Mutating a minibinder against a Prunus MATH domain-containing protein

The target is a MATH domain-containing protein from Prunus.

Target sequence: MKSGLTESSSSLWILRTISDAPPTHYTIKIQSLSLLSVHSLEKYESGVFEAGGYKWKLVFYPNGNKSRNVKEHISLYLVLAGANGPQTCWEVHAAFRLFLLDQNTGKYLALQEKNERRFHGMKLDWGFDQFLSLKAFTDTSNGFLMEDACVFGAEVFVRKEKSMQRRVYINDQGCRYVQACLEN

Starting binder sequence: MREFRPFDPVFRRLRRLFGRRVRLSDVRRLLASVDPDSVRFDYSRVKLRDGRRVPLFQTRNFALILVDGRLVSVIFQRNRPSSTRFPFRR

A model of the two together, with the target as the first chain:
Amino acid sequence: MKSGLTESSSSLWILRTISDAPPTHYTIKIQSLSLLSVHSLEKYESGVFEAGGYKWKLVFYPNGNKSRNVKEHISLYLVLAGANGPQTCWEVHAAFRLFLLDQNTGKYLALQEKNERRFHGMKLDWGFDQFLSLKAFTDTSNGFLMEDACVFGAEVFVRKEKSMQRRVYINDQGCRYVQACLEN
Amino acid sequence: MREFRPFDPVFRRLRRLFGRRVRLSDVRRLLASVDPDSVRFDYSRVKLRDGRRVPLFQTRNFALILVDGRLVSVIFQRNRPSSTRFPFRR
């Protein structure tokens, strides 16, 4: 794959960078990856972390998300966790970056979609079917695997907006009208 | 952060168990010495290719995955305070 943003339409939407700074909100170190592979691990869901007033999880597919026909790649996704209660009427807009540590350099490969994503009750996960090729991931010279371990991370930045609320007003002639109002 | 403490004696014992058959009660007993308030197994977070859900034990800063009575992984995690800034720029 050539560098730059002039690839296929899917590559135009994904920014791949090298970050000197560690992920702000969450890291996980997965050990014994070869042993997990022997036991045919399909997916791992992380514990919950908090960012921007919401709860999140990472989901990792060491051989790609088969339900999305991913082949020869690892997949990594951000999931909005704990979306219970009355939030069927609201949504979360968030920018996010997902990270993989290069253990040779101490810097992180970071993937980010160009635009913020909308998380809601019908779509709780976003991320990367083709986060990194299996070939690149398993090549120990690349530093993503070191001592049979890898490190993923996340940054999530939530756009804070007040809820919109409809109000019914009556003017001085008794006519009704509706106006959207921001909640406090 | 706690998750990568190289000389934690419990972690050294856990590493010697990797790939060996162990009883869940022995793993539970060892983990109770580290974090007794969180000794429970969660079957919802790890899926194998054949569709089986396998037990995971989560503490504050690490998780263990067991398959067919064998300890197959230790996963460390760290949480950090959130930032309200948008650093994502080209």

Every structure and outcome here reflects a computed picture of the interface, not an experiment.

Candidate 1. What does I65F+R80F do to the starting parent? Binder Ile65 rests against target Tyr44, and binder Arg80 pairs with target His25 through backbone hydrogen bonding.

Result: The pair is predicted to impair binding greatly. The new Phe65 contacts target Leu36 instead, while Phe80 meets target Thr27 and loses the backbone pairing. Either ring could be a poor fit.

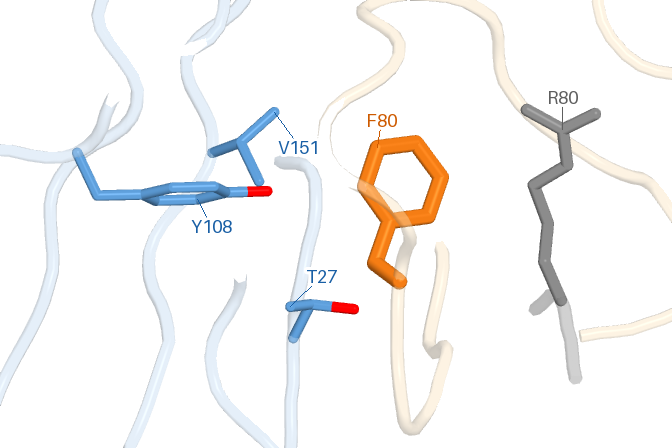
R80F near target Thr27, Tyr108 and Val151, with the old binder overlaid on the new pose (old side chain gray, new orange, target residues blue). Throughout, dashed lines are the polar contacts of just the one model drawn; the text goes by what most predictions agree on, which may be fewer bonds.

Candidate 2. How does F76H+S83Y fare? Binder Phe76 pairs with the backbone of target Lys29 and lies against target Gln31; binder Ser83 has no lasting contact.

Result: Predicted binding is severely impaired, and the binder cannot be placed reliably. A smaller, more polar ring at 76 may pack less well, though S83Y could contribute.

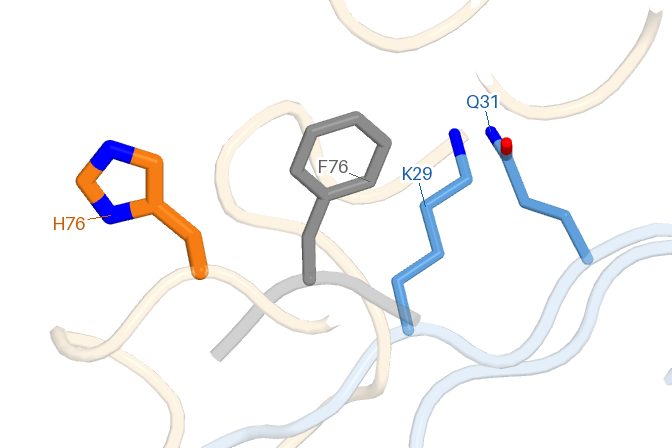
F76H overlaid on the parent's pose, with target Lys29 and Gln31.

Candidate 3. What follows from F11W+F18L+P81R? The binder's helical Phe11 has no stable contact. In its loops, Phe18 meets target Ser32, and Pro81 grazes target Thr24 and His25.

Result: The combination is predicted to improve binding and becomes the parent. Binder Trp11 reaches target Gln31, Leu18 meets target Ser32 and Leu35, and Arg81 finds no steady partner. Binder Glu3 gains a hydrogen bond to target Tyr108, and binder Phe4 gains packing against target Thr27 and Ile28. These additions plausibly outweigh some lost contact with target Tyr44, but no mutation can be credited alone.

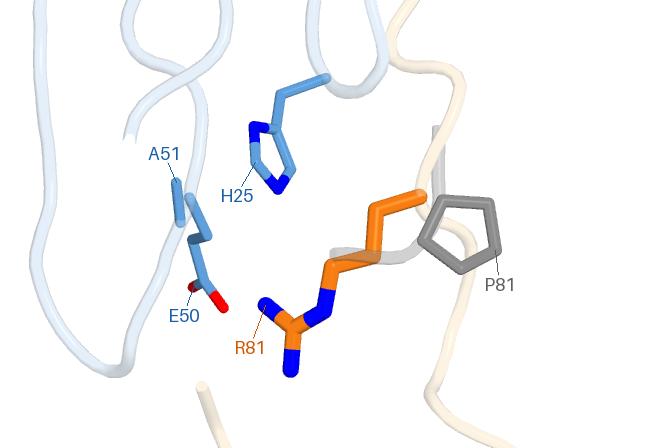
P81R with target His25, Glu50 and Ala51.

Candidate 4. What happens with I75R+N79F, in the binder's fourth strand? Its Ile75 sits against target Ile30 and Tyr44, and its Asn79 against target Tyr26.

Result: These mutations are predicted to impair binding sharply, leaving no dependable pose. Putting a charge in a hydrophobic patch is a likely cause, although the ring at 79 may also matter.

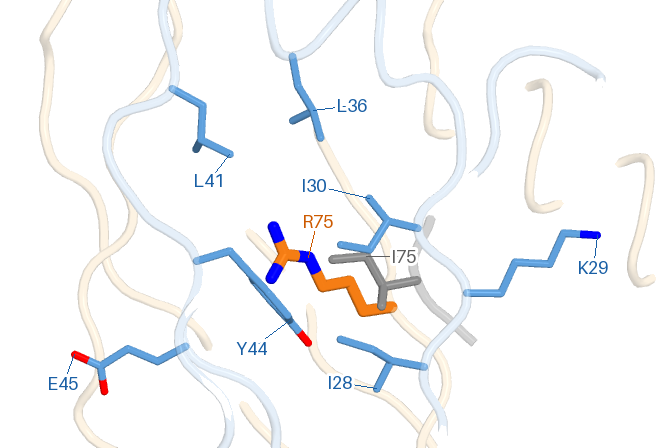
I75R overlaid on the parent's pose, with target Ile28, Lys29, Ile30, Leu36, Leu41, Tyr44 and Glu45.

Candidate 5. What about F76S+N79Q? Binder Phe76 contacts target Lys29 and Gln31, and binder Asn79 touches target Tyr26.

Result: Modelled binding is greatly impaired, and the binder's placement is uncertain. Serine can still form backbone bonds, so the missing phenyl ring is a suspect, as is the longer amide at 79.

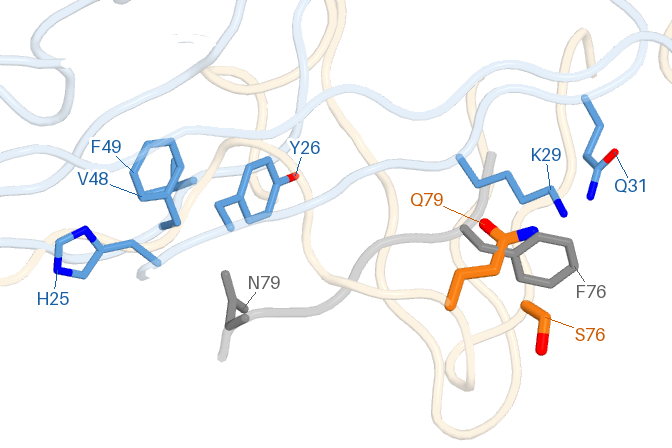
F76S+N79Q overlaid on the parent's pose, with target His25, Tyr26, Lys29, Gln31, Val48 and Phe49.

Candidate 6. How does R78E+R80H compare with the parent? Binder Arg78 and Arg80 pair with the backbones of target Thr27 and His25, respectively, and Arg80 also leans on target Thr24 and His25.

Result: Predicted binding is essentially unchanged, and the parent stays. Both pairings survive, and binder His80 adds contact with target Tyr26, while binder Glu3 loses its bond to target Tyr108. Tolerance of a charge reversal suggests that the positive charge at 78 is dispensable.

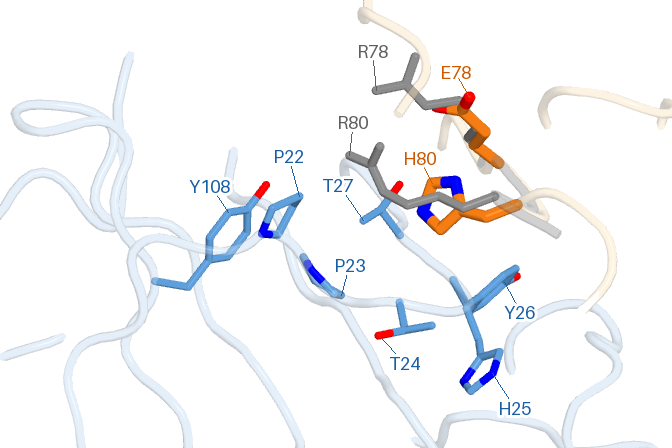
R78E+R80H with target Pro22, Pro23, Thr24, His25, Tyr26, Thr27 and Tyr108.

Candidate 7. What does K47V+L48V+R89L do? In the binder's first strand, Lys47 pairs with the backbone of target Glu42 and Lys43, and Leu48 touches target Leu41. Binder Arg89 has no regular partner.

Result: The set is predicted to impair binding. The binder shifts, its Val47 trades backbone pairing for contact with target Leu41, and its Val48 only brushes the target. The backbone link from binder Arg45 to target Glu45 also goes, suggesting that the short, branched valines disturb this edge's alignment.

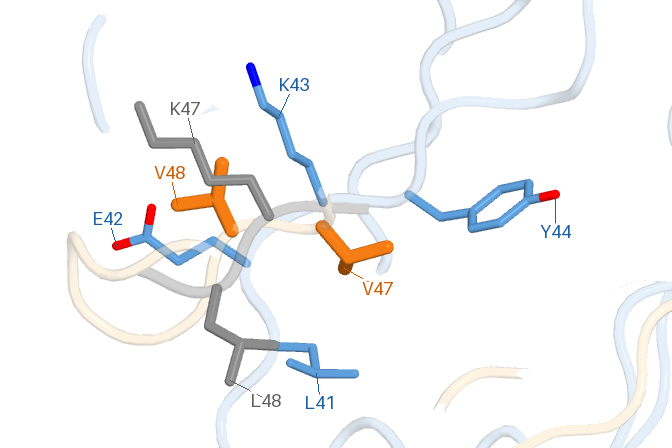
K47V+L48V with target Leu41, Glu42, Lys43 and Tyr44, the old binder overlaid on the new pose.

Candidate 8. What comes of F4Y+I75V+R81Q? The binder's helical Phe4 lies against target Thr27, Ile28, Lys29 and Val151. Its Ile75 meets target Ile30 and Tyr44, and its Arg81 has no lasting contact.

Result: Binding is predicted to stay about level, so the parent is kept. Binder Tyr4 retains only target Val151, but Val75 keeps the old partners and adds target Ile28. Binder Gln81 skims target Thr24 and His25. Valine probably preserves enough of isoleucine's branched, hydrophobic shape.

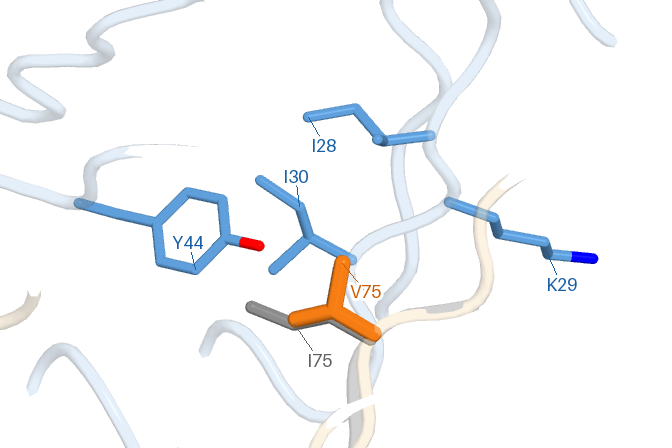
I75V with target Ile28, Lys29, Ile30 and Tyr44.

Candidate 9. How does F4R+I75A+R78F fare? Binder Phe4 covers target Thr27 through Lys29 and Val151, binder Ile75 meets target Ile30 and Tyr44, and binder Arg78 pairs with target Thr27.

Result: A large impairment of binding is predicted, with a shifted pose. Binder Arg4 holds no steady contact, Ala75 touches target Ile28 and Ile30 but loses Tyr44, and binder Phe78 keeps the backbone bond. Reduced hydrophobic packing at 4 and 75 is a plausible explanation.

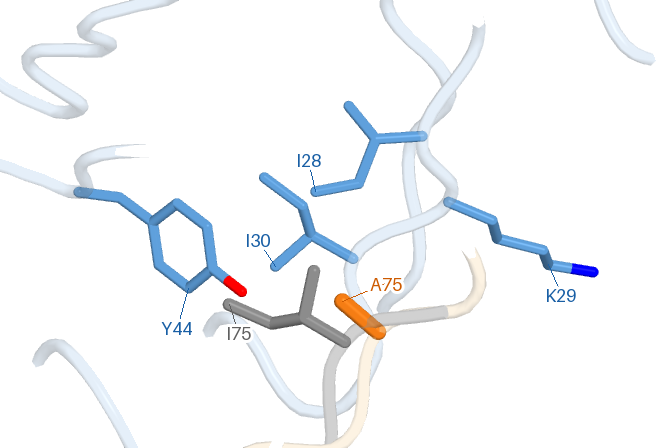
I75A with target Ile28, Lys29, Ile30 and Tyr44.

Candidate 10. What is the effect of V46D+K47Y+R80K? Binder Val46 lightly touches target Leu41, Lys43 and Tyr44. Binder Lys47 pairs with target Glu42 and Lys43, and binder Arg80 with target His25.

Result: The mutations are predicted to impair binding severely, and no reliable arrangement emerges. Aspartate is a poor strand former and might unsettle the first strand, but its effect cannot be separated from the others.

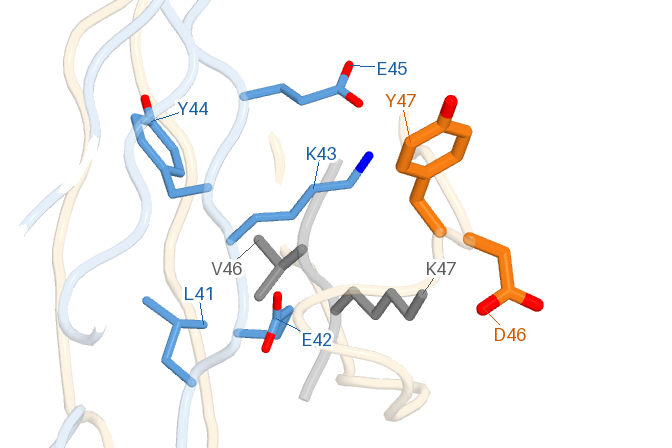
V46D+K47Y overlaid on the parent's pose, with target Leu41, Glu42, Lys43, Tyr44 and Glu45.

Candidate 11. What happens with R49P+R81S, in the binder's loops? Its Arg49 pairs with the backbone of target Ser40 and also contacts target Glu42 and Lys66; its Arg81 has no stable partner.

Result: Predicted binding is impaired. Binder Pro49 still touches target Ser40 but loses the hydrogen bonds, and binder Ser81 grazes target Thr24. Proline lacks an amide hydrogen and restricts the backbone, which may explain the loss.

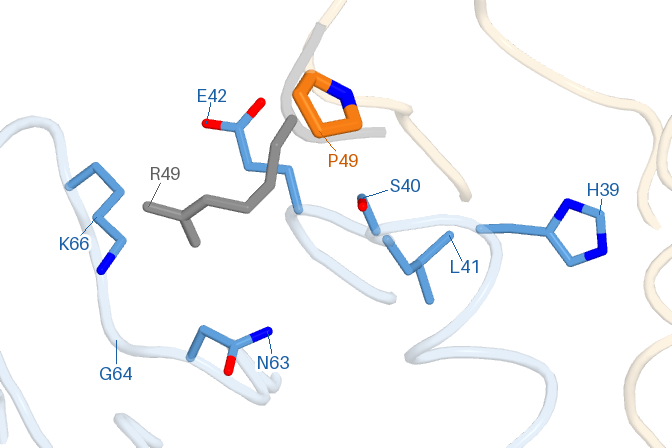
R49P with target His39, Ser40, Leu41, Glu42, Asn63, Gly64 and Lys66.

Candidate 12. What about I75F+F76T+R81H? Binder Ile75 contacts target Ile30 and Tyr44, binder Phe76 contacts target Lys29 and Gln31, and binder Arg81 touches nothing consistently.

Result: This set is predicted to impair binding greatly, with no trustworthy pose. A ring may crowd the site at 75, while threonine may be too small to replace the ring at 76.

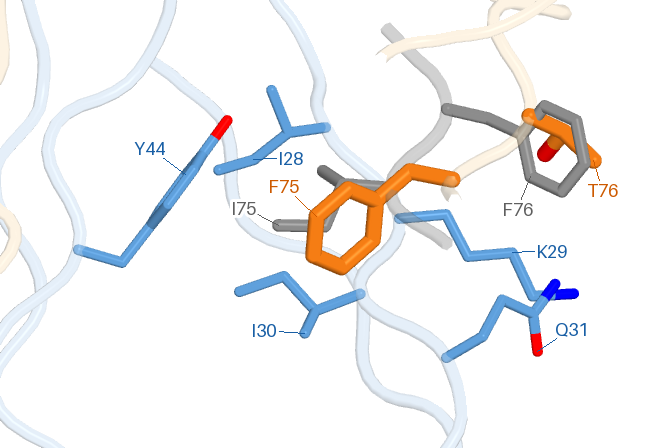
I75F+F76T overlaid on the parent's pose, with target Ile28, Lys29, Ile30, Gln31 and Tyr44.

Candidate 13. What does F57R+Q77K do? Phe57, in the binder's second strand, has no persistent target contact, while binder Gln77 rests on target Tyr26.

Result: Computed binding is heavily impaired, and the complex is poorly defined. Lysine may suit target Tyr26 less well, or losing Phe57 may disturb the binder's own fold; the contacts cannot settle this.

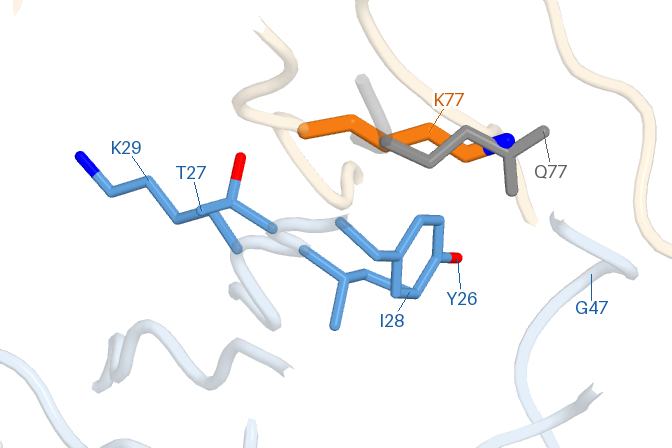
Q77K with target Tyr26, Thr27, Ile28, Lys29 and Gly47.

Candidate 14. How does F4L+S73Y+V74Y compare? Binder Phe4 covers target Thr27 through Lys29 and Val151. Binder Ser73 and Val74 hydrogen-bond to the backbone of target Gln31, and Ser73 also touches target Leu36.

Result: The combination is predicted to impair binding sharply. The binder moves, its Leu4 disengages, and its Tyr73 meets target Ile30 and Ser32 without the hydrogen bond, although its Tyr74 stays paired. Binder Trp11 loses target Gln31, and binder Leu18 loses target Ser32. Added bulk on the strand may displace these neighbours.

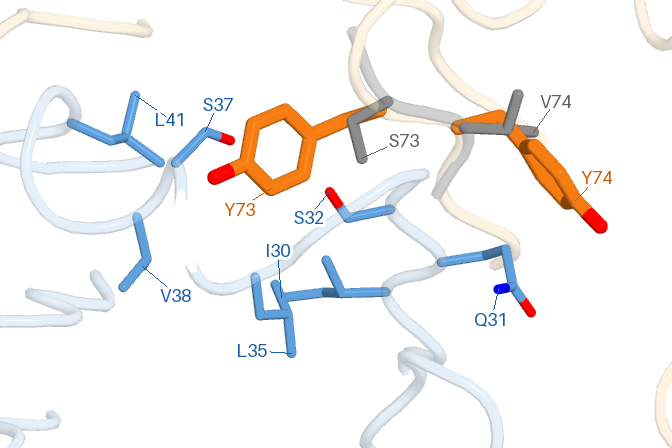
S73Y+V74Y with target Ile30, Gln31, Ser32, Leu35, Ser37, Val38 and Leu41.

Candidate 15. What follows from M1A+K47R? Binder Met1 brushes target Gln103 and Met146, while binder Lys47 pairs with the backbone of target Glu42 and Lys43 and rests against the latter.

Result: The pair is predicted to improve binding and is carried forward. Binder Ala1 skims target Leu101 and Tyr108, and binder Arg47 keeps lysine's contacts. Arg47 now puts a like charge near target Lys43, while binder Arg53 no longer does. The contacts do not clearly explain the gain.

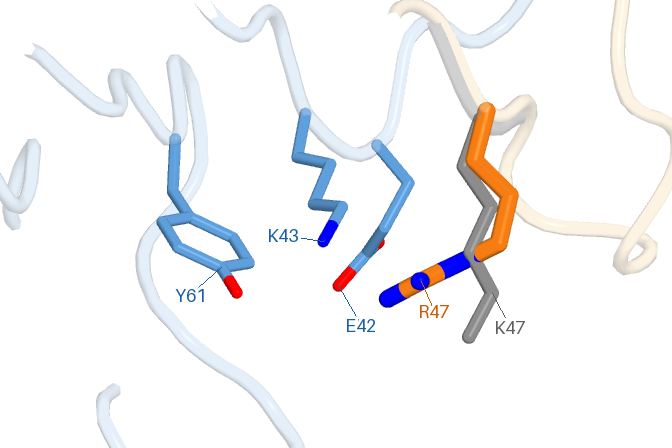
K47R with target Glu42, Lys43 and Tyr61.

The best design overall carries M1A+F11W+F18L+K47R+P81R and is predicted to improve binding over the start, with a confidently modelled interface.

Final binder sequence: AREFRPFDPVWRRLRRLLGRRVRLSDVRRLLASVDPDSVRFDYSRVRLRDGRRVPLFQTRNFALILVDGRLVSVIFQRNRRSSTRFPFRR

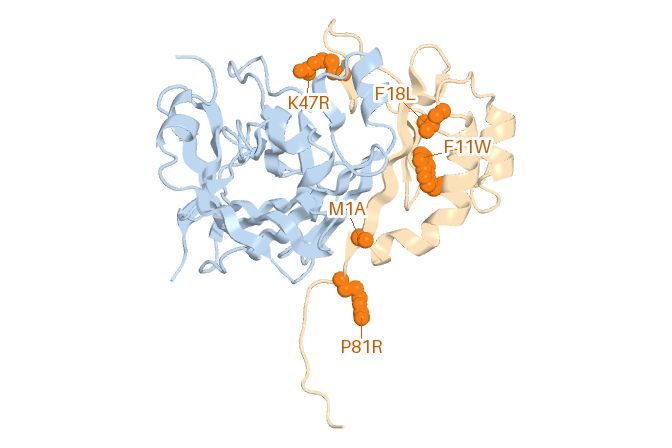
The final complex, with the target pale blue, the binder pale orange and side chains that differ from the start as orange spheres.

The predictions favor a binder that pairs backbones along two stretches: binder 74, 76, 78 and 80 with target Gln31, Lys29, Thr27 and His25, and binder 45, 47 and 49 with target Glu45, Lys43, Glu42 and Ser40. Since mutations always come in groups here, side-chain preferences are inferences.

On the binder, the favored choices are isoleucine or valine at 75 against target Ile30 and Tyr44, phenylalanine at 76, a small hydrogen-bonding serine at 73, and amides at 77 and 79 beside target Tyr26. An aromatic ring suits 4, and a long, flexible arginine or lysine suits 47. Binder Trp11 and Leu18 extend the packing over target Gln31, Ser32 and Leu35, while 78 and 80 tolerate glutamate and histidine together. The predictions argue against charge or a large size change at 75, replacing the phenyl ring at 76, removing the ring at 4, bulk at 73, and residues likely to disturb backbone pairing, such as aspartate at 46 or proline at 49.